# Nanobody edits against a Myxococcia Lrp/AsnC regulator

The target was an Lrp/AsnC family transcriptional regulator from Myxococcia, possibly a single domain of it: MTGAYVLINCSAGKTAEVVRALRRQGLREVRAVAGIYDIVAYVEARTPSQIGDLVVRKIQSLDGIERTMTMVSVRL

Starting nanobody, numbered sequentially along the chain: QVQLVESGGGLVQAGGSLRLSCAASGFDVEYLNMGWYRQAPGKEREFVAAIADLSGTTYYADSVKGRFTISRDNAKNTVYLQMNSLKPEDTAVYYCAVDRVYDTDPRGEYDYWGQGTQVTVSS

Predicted structure:
């Protein structure tokens, strides 16, 4: 099992709508943030390659998202 | 908070039909893999049917193919199991399940389970 943080930039005025859409997906954590990104989400998948598939299919497809950056969690 | 509530179980004669419902809250049913499992007394929990996130592709155990149909109603946020041509061997507690861990194969392990609903098929 692999976890990842997905950093999200939204179109102007769309952050709240995107947060709501992400939460409807049952993601474990979704936070609006202040900074160079608008939202941080935490996701889990069975494999590292499935993190990429999740991001494309379920996150980047949402209306109001301009770009994402995925940071795959590593165990130390 | 994820919650799953099963209903629709009961006693039915062999050859009869039942429809089980799984009302979900805390997420929209179209976004996560969901499934039905069953457990008969003294046996391990076994896979019955699953419906994949977004695509809605359905999967069935060999023992129920052609008799059972899984479906979902996004507007009611509910997943169904239509059970036709019931046999005494189908007698079990039926559990609805959801998986918040993304998996392209919905027949794997599930991380949250409902309370179950009893189905009893008499001969």
């Amino acid at each position: 099992m692999t976890g990842a943080y997905v950093l999200i930039n939204c179109s102007a005025g769309k952050t709240a709508e995107v947060v709501r859409a992400l939460r409807r997906q049952g993601l474990r954590e979704v936070r609006a943030v202040a900074g160079i990104y608008d939202i941080v989400a935490y996701v889990e998948a069975r494999t590292p390659s499935q993190i990429g598939d999740l991001v494309v299919r379920k996150i980047q497809s949402l209306d109001g998202i301009e770009r994402t950056m995925t940071m795959v969690s590593v165990r130390l | 908070q994820v919650q799953l509530v099963e209903s629709g179980g009961g006693l039915v004669q062999a050859g009869g039909s039942l429809r089980l419902s799984c009302a979900a809250s805390g997420f929209d049913v179209e976004y996560l893999n969901m499934g039905w499992y069953r457990q008969a007394p003294g046996k391990e929990r076994e896979f019955v049917a699953a419906i994949a996130d977004l695509s809605g592709t359905t999967y069935y155990a060999d023992s129920v193919k052609g008799r059972f149909t899984i479906s979902r109603d996004n507007a009611k946020n509910t997943v169904y199991l239509q059970m036709n041509s019931l046999k005494p061997e189908d007698t079990a507690v039926y559990y609805c399940a959801v998986d918040r861990v993304y998996d392209t194969d919905p027949r794997g392990e599930y991380d949250y389970w409902g309370q179950g609903t009893q189905v009893t098929v008499s001969s």

All structures and binding outcomes here were computed by a model, and none was measured.

## Around the target's R46 and K58

The first mutant combined Y31->Q, D53->Q and D103->T, and predicted affinity fell sharply. In the parent, here the starting design, binder Y31 lay against target Q25, binder D53 formed salt bridges with target R57 and K58, and binder D103 paired with target R46. Removing acids that faced basic residues was a plausible cause, but the mutant could not be placed reliably, and no edit could be singled out.

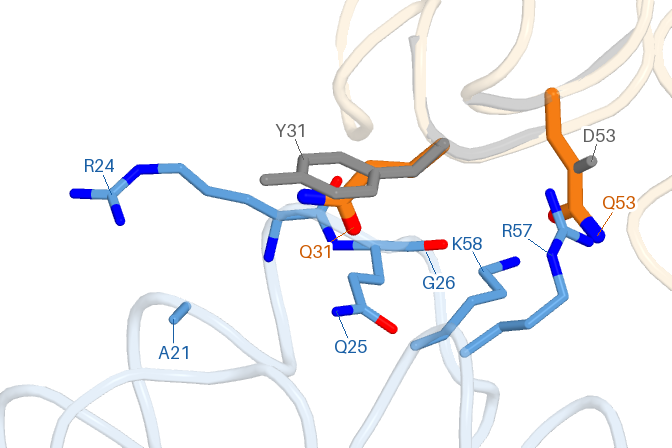
Y31->Q and D53->Q overlaid on the parent's pose near target Q25, R57 and K58, with old side chains gray, new ones orange and target residues blue. Throughout, dashed lines are the polar contacts of just the one model drawn; some don't hold up in repeat predictions, and the text doesn't count them.

V101->L, in CDR3, was expected to hurt binding badly. The valine had nestled against target M1, E44, A45 and R46, whereas the leucine mutant had no dependable binding mode. This suggested a space suited to a short, beta-branched side chain, with little room for a longer one.

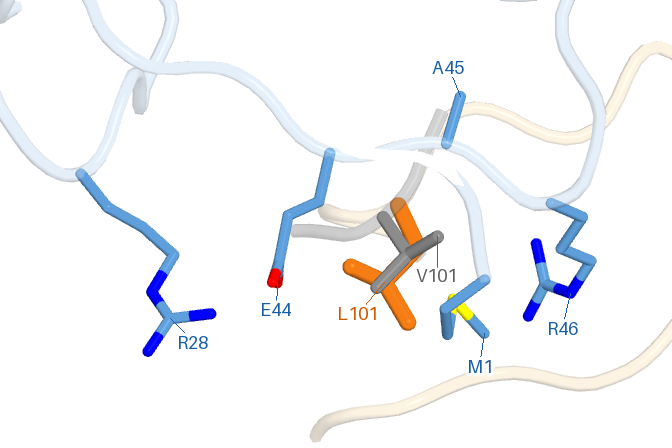
V101->L beside target M1, E44, A45 and R46.

With L32->T, D53->R and D103->Q, the nanobody was expected to be a much weaker binder. Binder L32 had only grazed the target, but both aspartates had made salt bridges. The new arginine would have brought positive charge toward target R57 and K58, and glutamine offered no charge to target R46. The pose was uncertain, so these remained inferences about the group of edits.

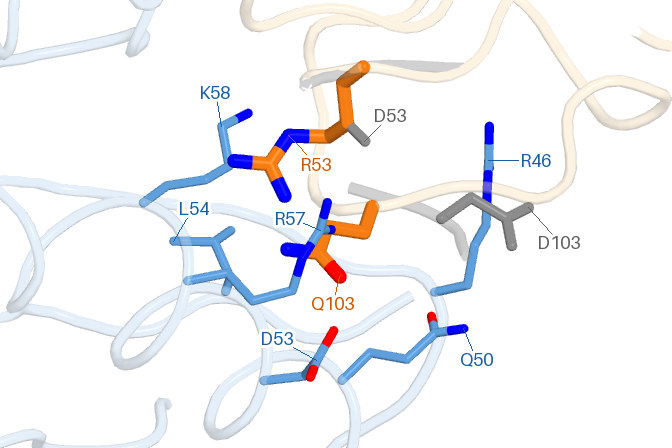
D103->Q and D53->R overlaid on the parent's pose, with target R46, R57 and K58.

## The target's R24 to R28 stretch and the E44 strand

R100->W in CDR3 decreased predicted affinity. The binder's arginine had sat close to the like charge of target R28, and tryptophan replaced that pairing with contact against target G26 and R28. Meanwhile, binder D111 lost its salt bridge to target R28. Any relief from repulsion was apparently outweighed, perhaps because the large indole fitted awkwardly.

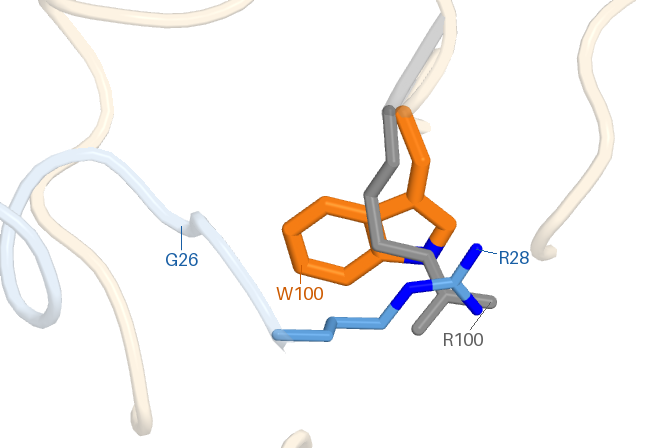
R100->W next to target G26 and R28.

A large drop in predicted affinity followed F27->L, E109->Y and D111->E. Binder position 27 stayed at the fringe of the interface, and E111 kept the salt bridge to target R28. Binder Y109, however, only brushed target R46, where the glutamate had made a hydrogen bond involving the backbone. Binder D53 also let go of target K58. New contacts from binder R100 and D103 evidently did not compensate.

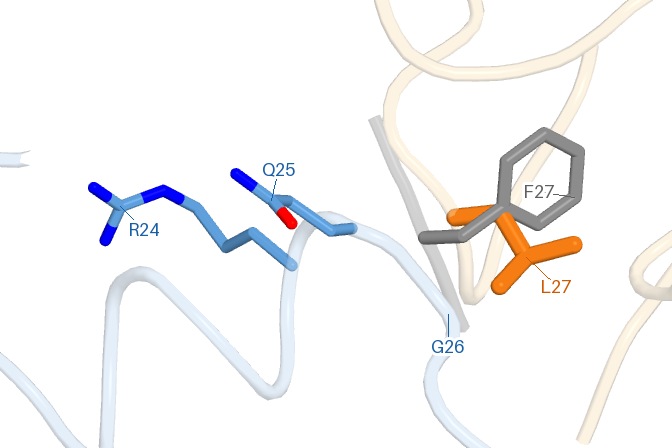
F27->L near target R24, Q25 and G26.

Y102->I was expected to hurt severely. This CDR3 tyrosine made backbone-to-backbone hydrogen bonds with target E44 and R46, rested against target A45, Q50, D53, L54 and K58, and hydrogen-bonded to target D53 and R57. Isoleucine has neither the ring's reach nor its hydroxyl, which probably explained why the model found no convincing complex.

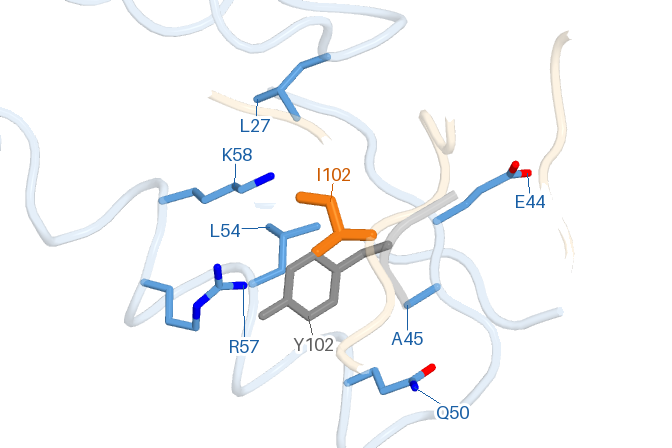
Y102->I among target E44, A45, Q50, L54, R57 and K58.

The mutant carrying L54->Y, Y102->V and D103->E was also expected to be a far weaker binder, and its placement was unreliable. Binder L54 had been marginal to the interface, and E103 retained the charge that had paired with target R46. Losing the tyrosine at binder position 102 was the likeliest cause, although the edits were not separated here.

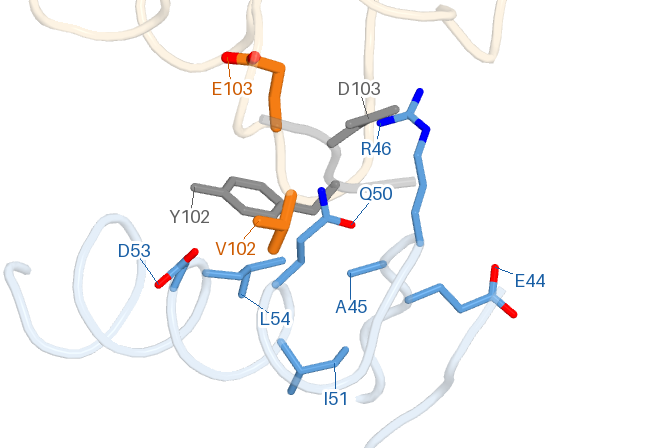
Y102->V and D103->E with target E44, A45, R46, Q50 and L54.

Predicted affinity decreased with F27->L, D28->V and D111->E. Binder D28 in CDR1 had lain against target R24 and shared a backbone hydrogen bond with it, while valine only skimmed that residue. Binder L27 made no lasting contact, and E111 still paired with target R28. A looser hold on target R24 may have mattered, despite new contacts from binder Y31, R100 and D103. The parent was still the starting design.

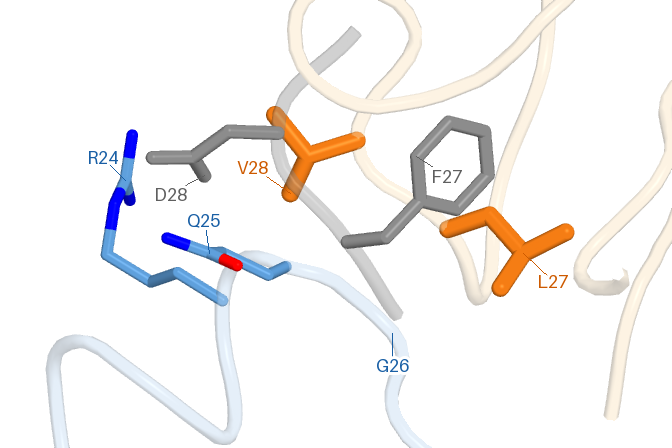
D28->V and F27->L alongside target R24, Q25 and G26.

## CDR1 and the CDR3 flanks

E30->F increased predicted affinity, and this mutant became the parent. Neither glutamate nor phenylalanine at this CDR1 position touched the target consistently, so the contacts did not explain the gain.

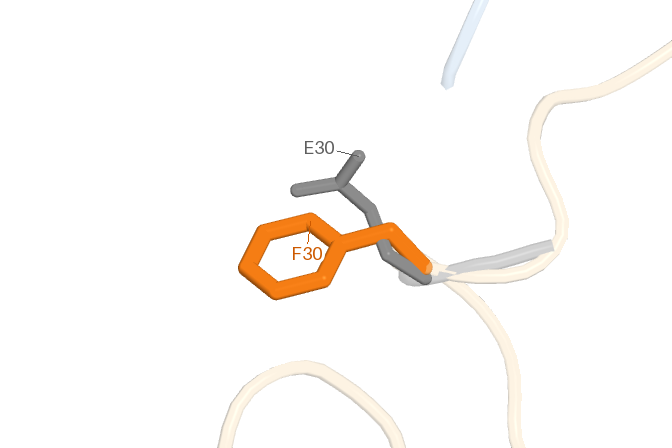
E30->F, with no target residue near enough to be drawn.

Together, D99->A, R100->F and T104->V were expected to help, and all were carried forward. Binder A99 gave up the aspartate's salt bridge to target R46. Binder F100 settled against target G26 and removed the positive charge near target R28, while V104 stayed against target Q50, hydrogen-bonding through backbone. Binder L54 lost contact with target R57, and binder D111 lost its bridge to target R28. That bridge had also vanished with W100, so its loss alone seemed a poor explanation for the tryptophan result.

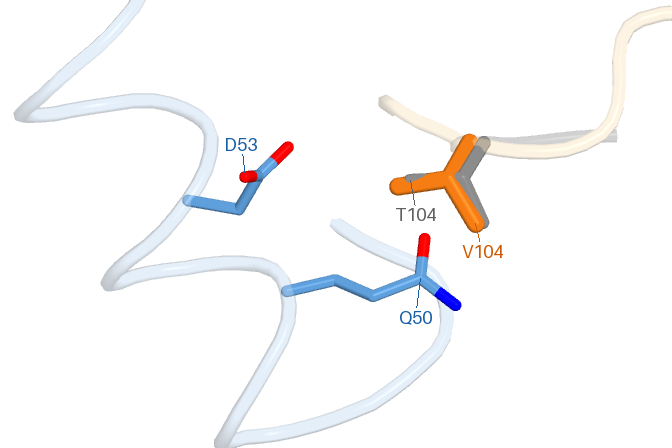
T104->V beside target Q50 and D53.

The reversal V104->T left predicted affinity essentially unchanged, and the parent kept its valine. These similarly shaped side chains both lay against target Q50, and both residues hydrogen-bonded to it. The preceding gain therefore probably came from binder A99, F100 or the pair.

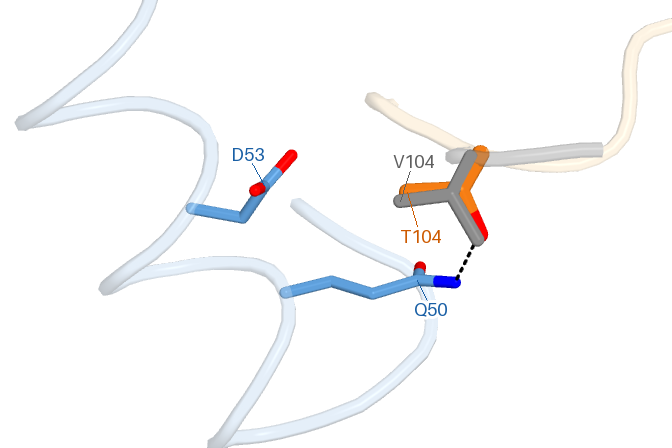
V104->T beside target Q50 and D53.

## Both sides of the target's R57 and K58 helix

L54->W in CDR2 was expected to make a much weaker binder. The leucine had lightly touched target R57 and K58, whereas tryptophan only grazed R57, and neighboring binder D53 lost its salt bridge to target K58. The extra bulk added no real contact of its own and may have disturbed how CDR2 met the helix.

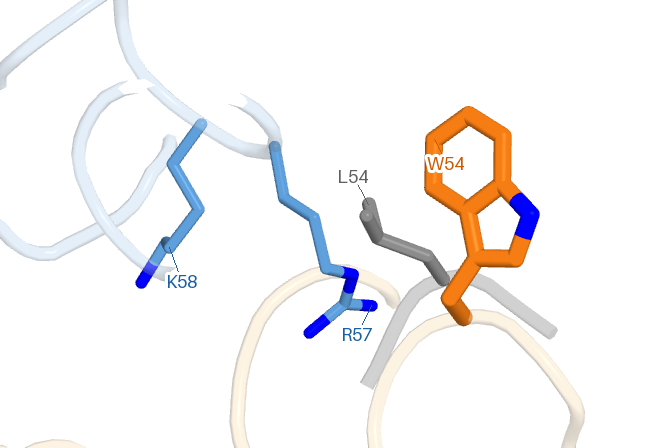
L54->W near target R57 and K58.

With Y31->W, predicted affinity increased, giving a new parent. The CDR1 tyrosine had rested on target R24 and Q25. Tryptophan lay against target Q25, K58 and L62 and kept the backbone hydrogen bond to K58, while binder L54 also closed onto that lysine. The broader ring probably covered more nonpolar surface, including the lysine's hydrocarbon stem. Binder D53 lost its bridge to target K58 here too, so that bridge appeared dispensable.

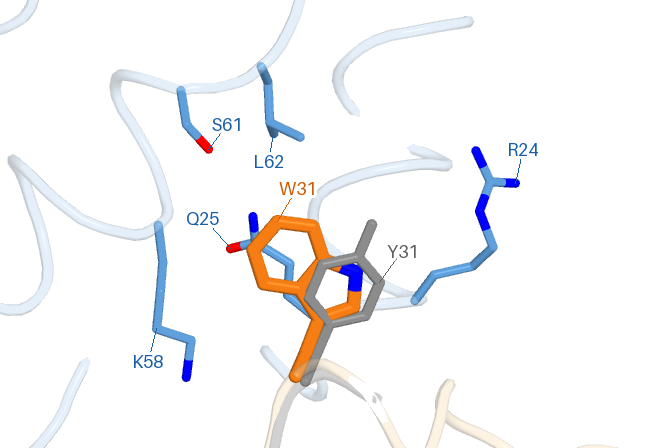
Y31->W among target R24, Q25, K58, S61 and L62.

L54->Y was expected to hurt. Binder L54 now sat against target K58, and tyrosine exchanged that contact for a glancing one with target R57. As with tryptophan, an aromatic ring seemed to fit this spot less well than leucine.

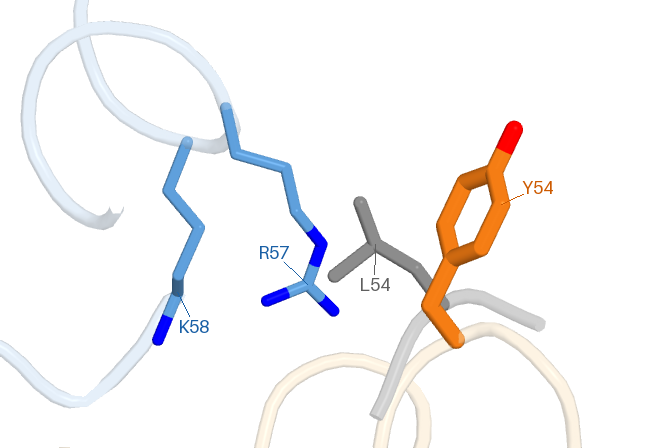
L54->Y near target R57 and K58.

Predicted affinity decreased steeply with L32->P, and the model could not settle on a complex. Binder L32 had only brushed target Q25, G26 and K58, so lost contacts explained little. Proline restricts the backbone and lacks an amide hydrogen, and it may have distorted CDR1 right beside binder W31.

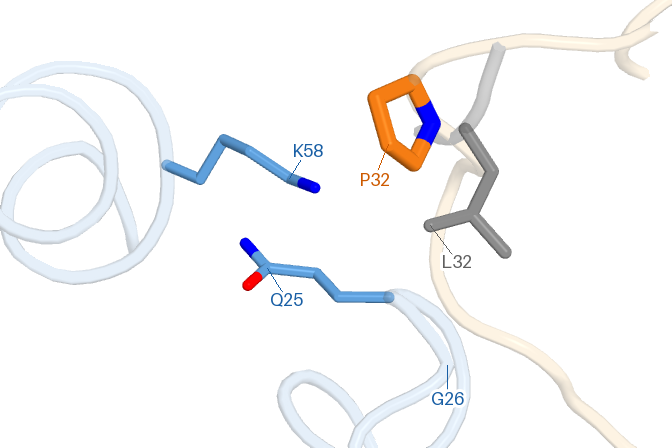
L32->P overlaid on the parent's pose, with target Q25, G26 and K58.

Y102->V, this time alone, was expected to weaken binding greatly and gave no trustworthy pose. Valine could hardly span the surface from target A45 to K58 or replace the tyrosine's hydrogen bonds to target D53 and R57. The result matched isoleucine and supported the reading of the earlier mutant containing binder V102.

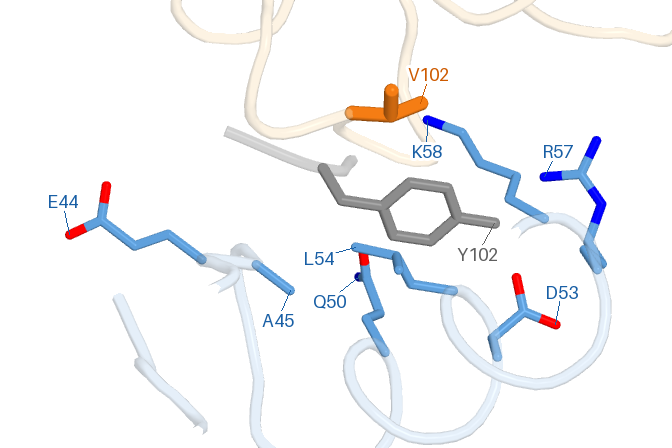
Y102->V overlaid on the parent's pose, with target A45, Q50, D53, L54, R57 and K58.

W31->Q caused a large decrease in predicted affinity. Glutamine preserved the contact with target Q25 and the backbone hydrogen bond to target K58, but no longer lay against K58 or L62. Since the hydrogen bond survived, the value of this binder position seemed to lie in its aromatic surface.

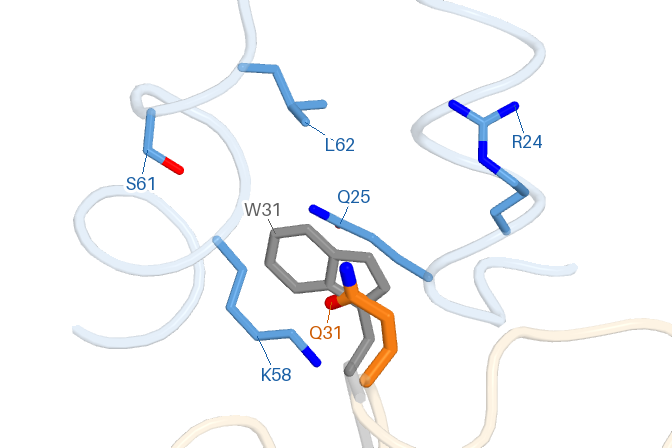
W31->Q among target R24, Q25, K58, S61 and L62.

The combination of F27->H, L54->Q and Y102->T was expected to bind far more weakly. Binder F27 had been peripheral, binder L54 had leaned on target K58, and binder Y102 had bridged the target's strand and helix. No reliable pose emerged. Given the other replacements at position 102, losing that ring may have been enough, though the other edits could have contributed.

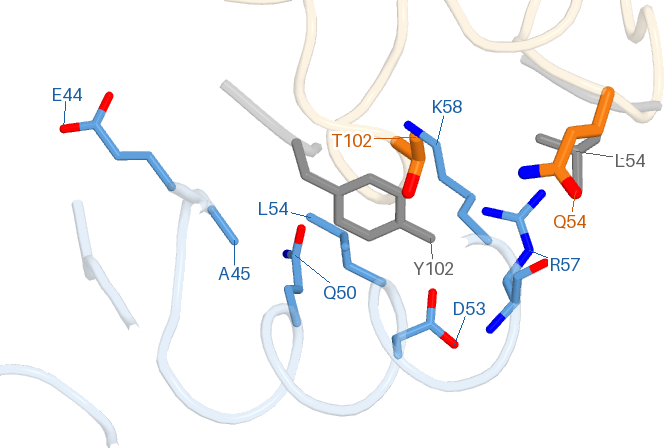
Y102->T and L54->Q overlaid on the parent's pose, with target E44, A45, D53, R57 and K58.

W31->Q, L54->Y and D103->T together were expected to hurt heavily, and the mutant's position on the target was uncertain. The first two edits had each lowered predicted affinity alone, losing contact with target K58. Threonine also removed the charge that had paired with target R46, but its separate cost was unknown.

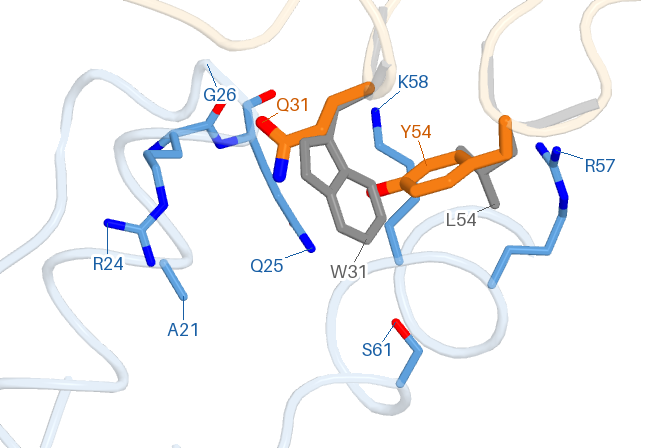
W31->Q and L54->Y overlaid on the parent's pose, with target R24, Q25, R57 and K58.

## The whole interface

The best design carried E30->F, Y31->W, D99->A, R100->F and T104->V. Its interface was modelled with confidence, and it was expected to be a much stronger binder than the starting nanobody.

Final sequence: QVQLVESGGGLVQAGGSLRLSCAASGFDVFWLNMGWYRQAPGKEREFVAAIADLSGTTYYADSVKGRFTISRDNAKNTVYLQMNSLKPEDTAVYYCAVAFVYDVDPRGEYDYWGQGTQVTVSS

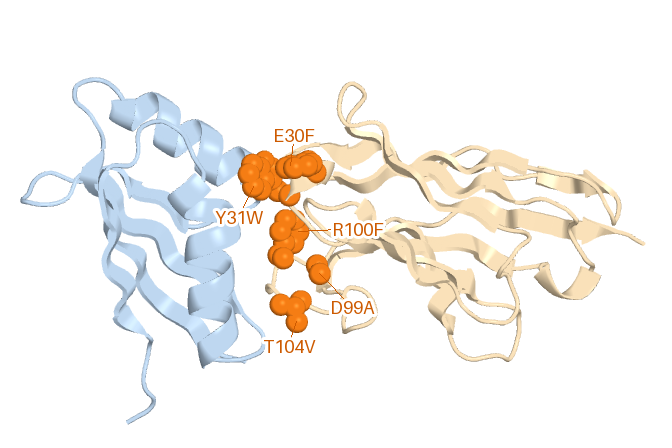
The final complex, with the target pale blue, the binder pale orange and side chains that differ from the start as orange spheres.

The predictions favored a binder built around two aromatic residues. Binder Y102 paired with the target's backbone at E44 and R46 while reaching target D53 and R57, and every mutant that replaced it fared far worse. At binder position 31, facing target Q25, K58 and L62, tryptophan was preferred to tyrosine, and glutamine was poor.

Nearby, the predictions favored modest hydrophobic side chains: valine over leucine at binder 101, and leucine over aromatics at binder 54. Binder 104 accepted valine or threonine. Phenylalanine helped at binder 30 for no evident reason, and at binder 100 it was supported only in company with A99.

The final model also matched the target's arginines with acids: binder D28 with target R24, binder D53 with target R57, and binder D103 and E109 with target R46. Mutants altering these acids all did worse, though always with other edits present, and some other salt bridges proved expendable. Overall, the predictions favored keeping those acids and avoiding proline at binder 32, tryptophan at 54 or 100, and small side chains at 31 or 102.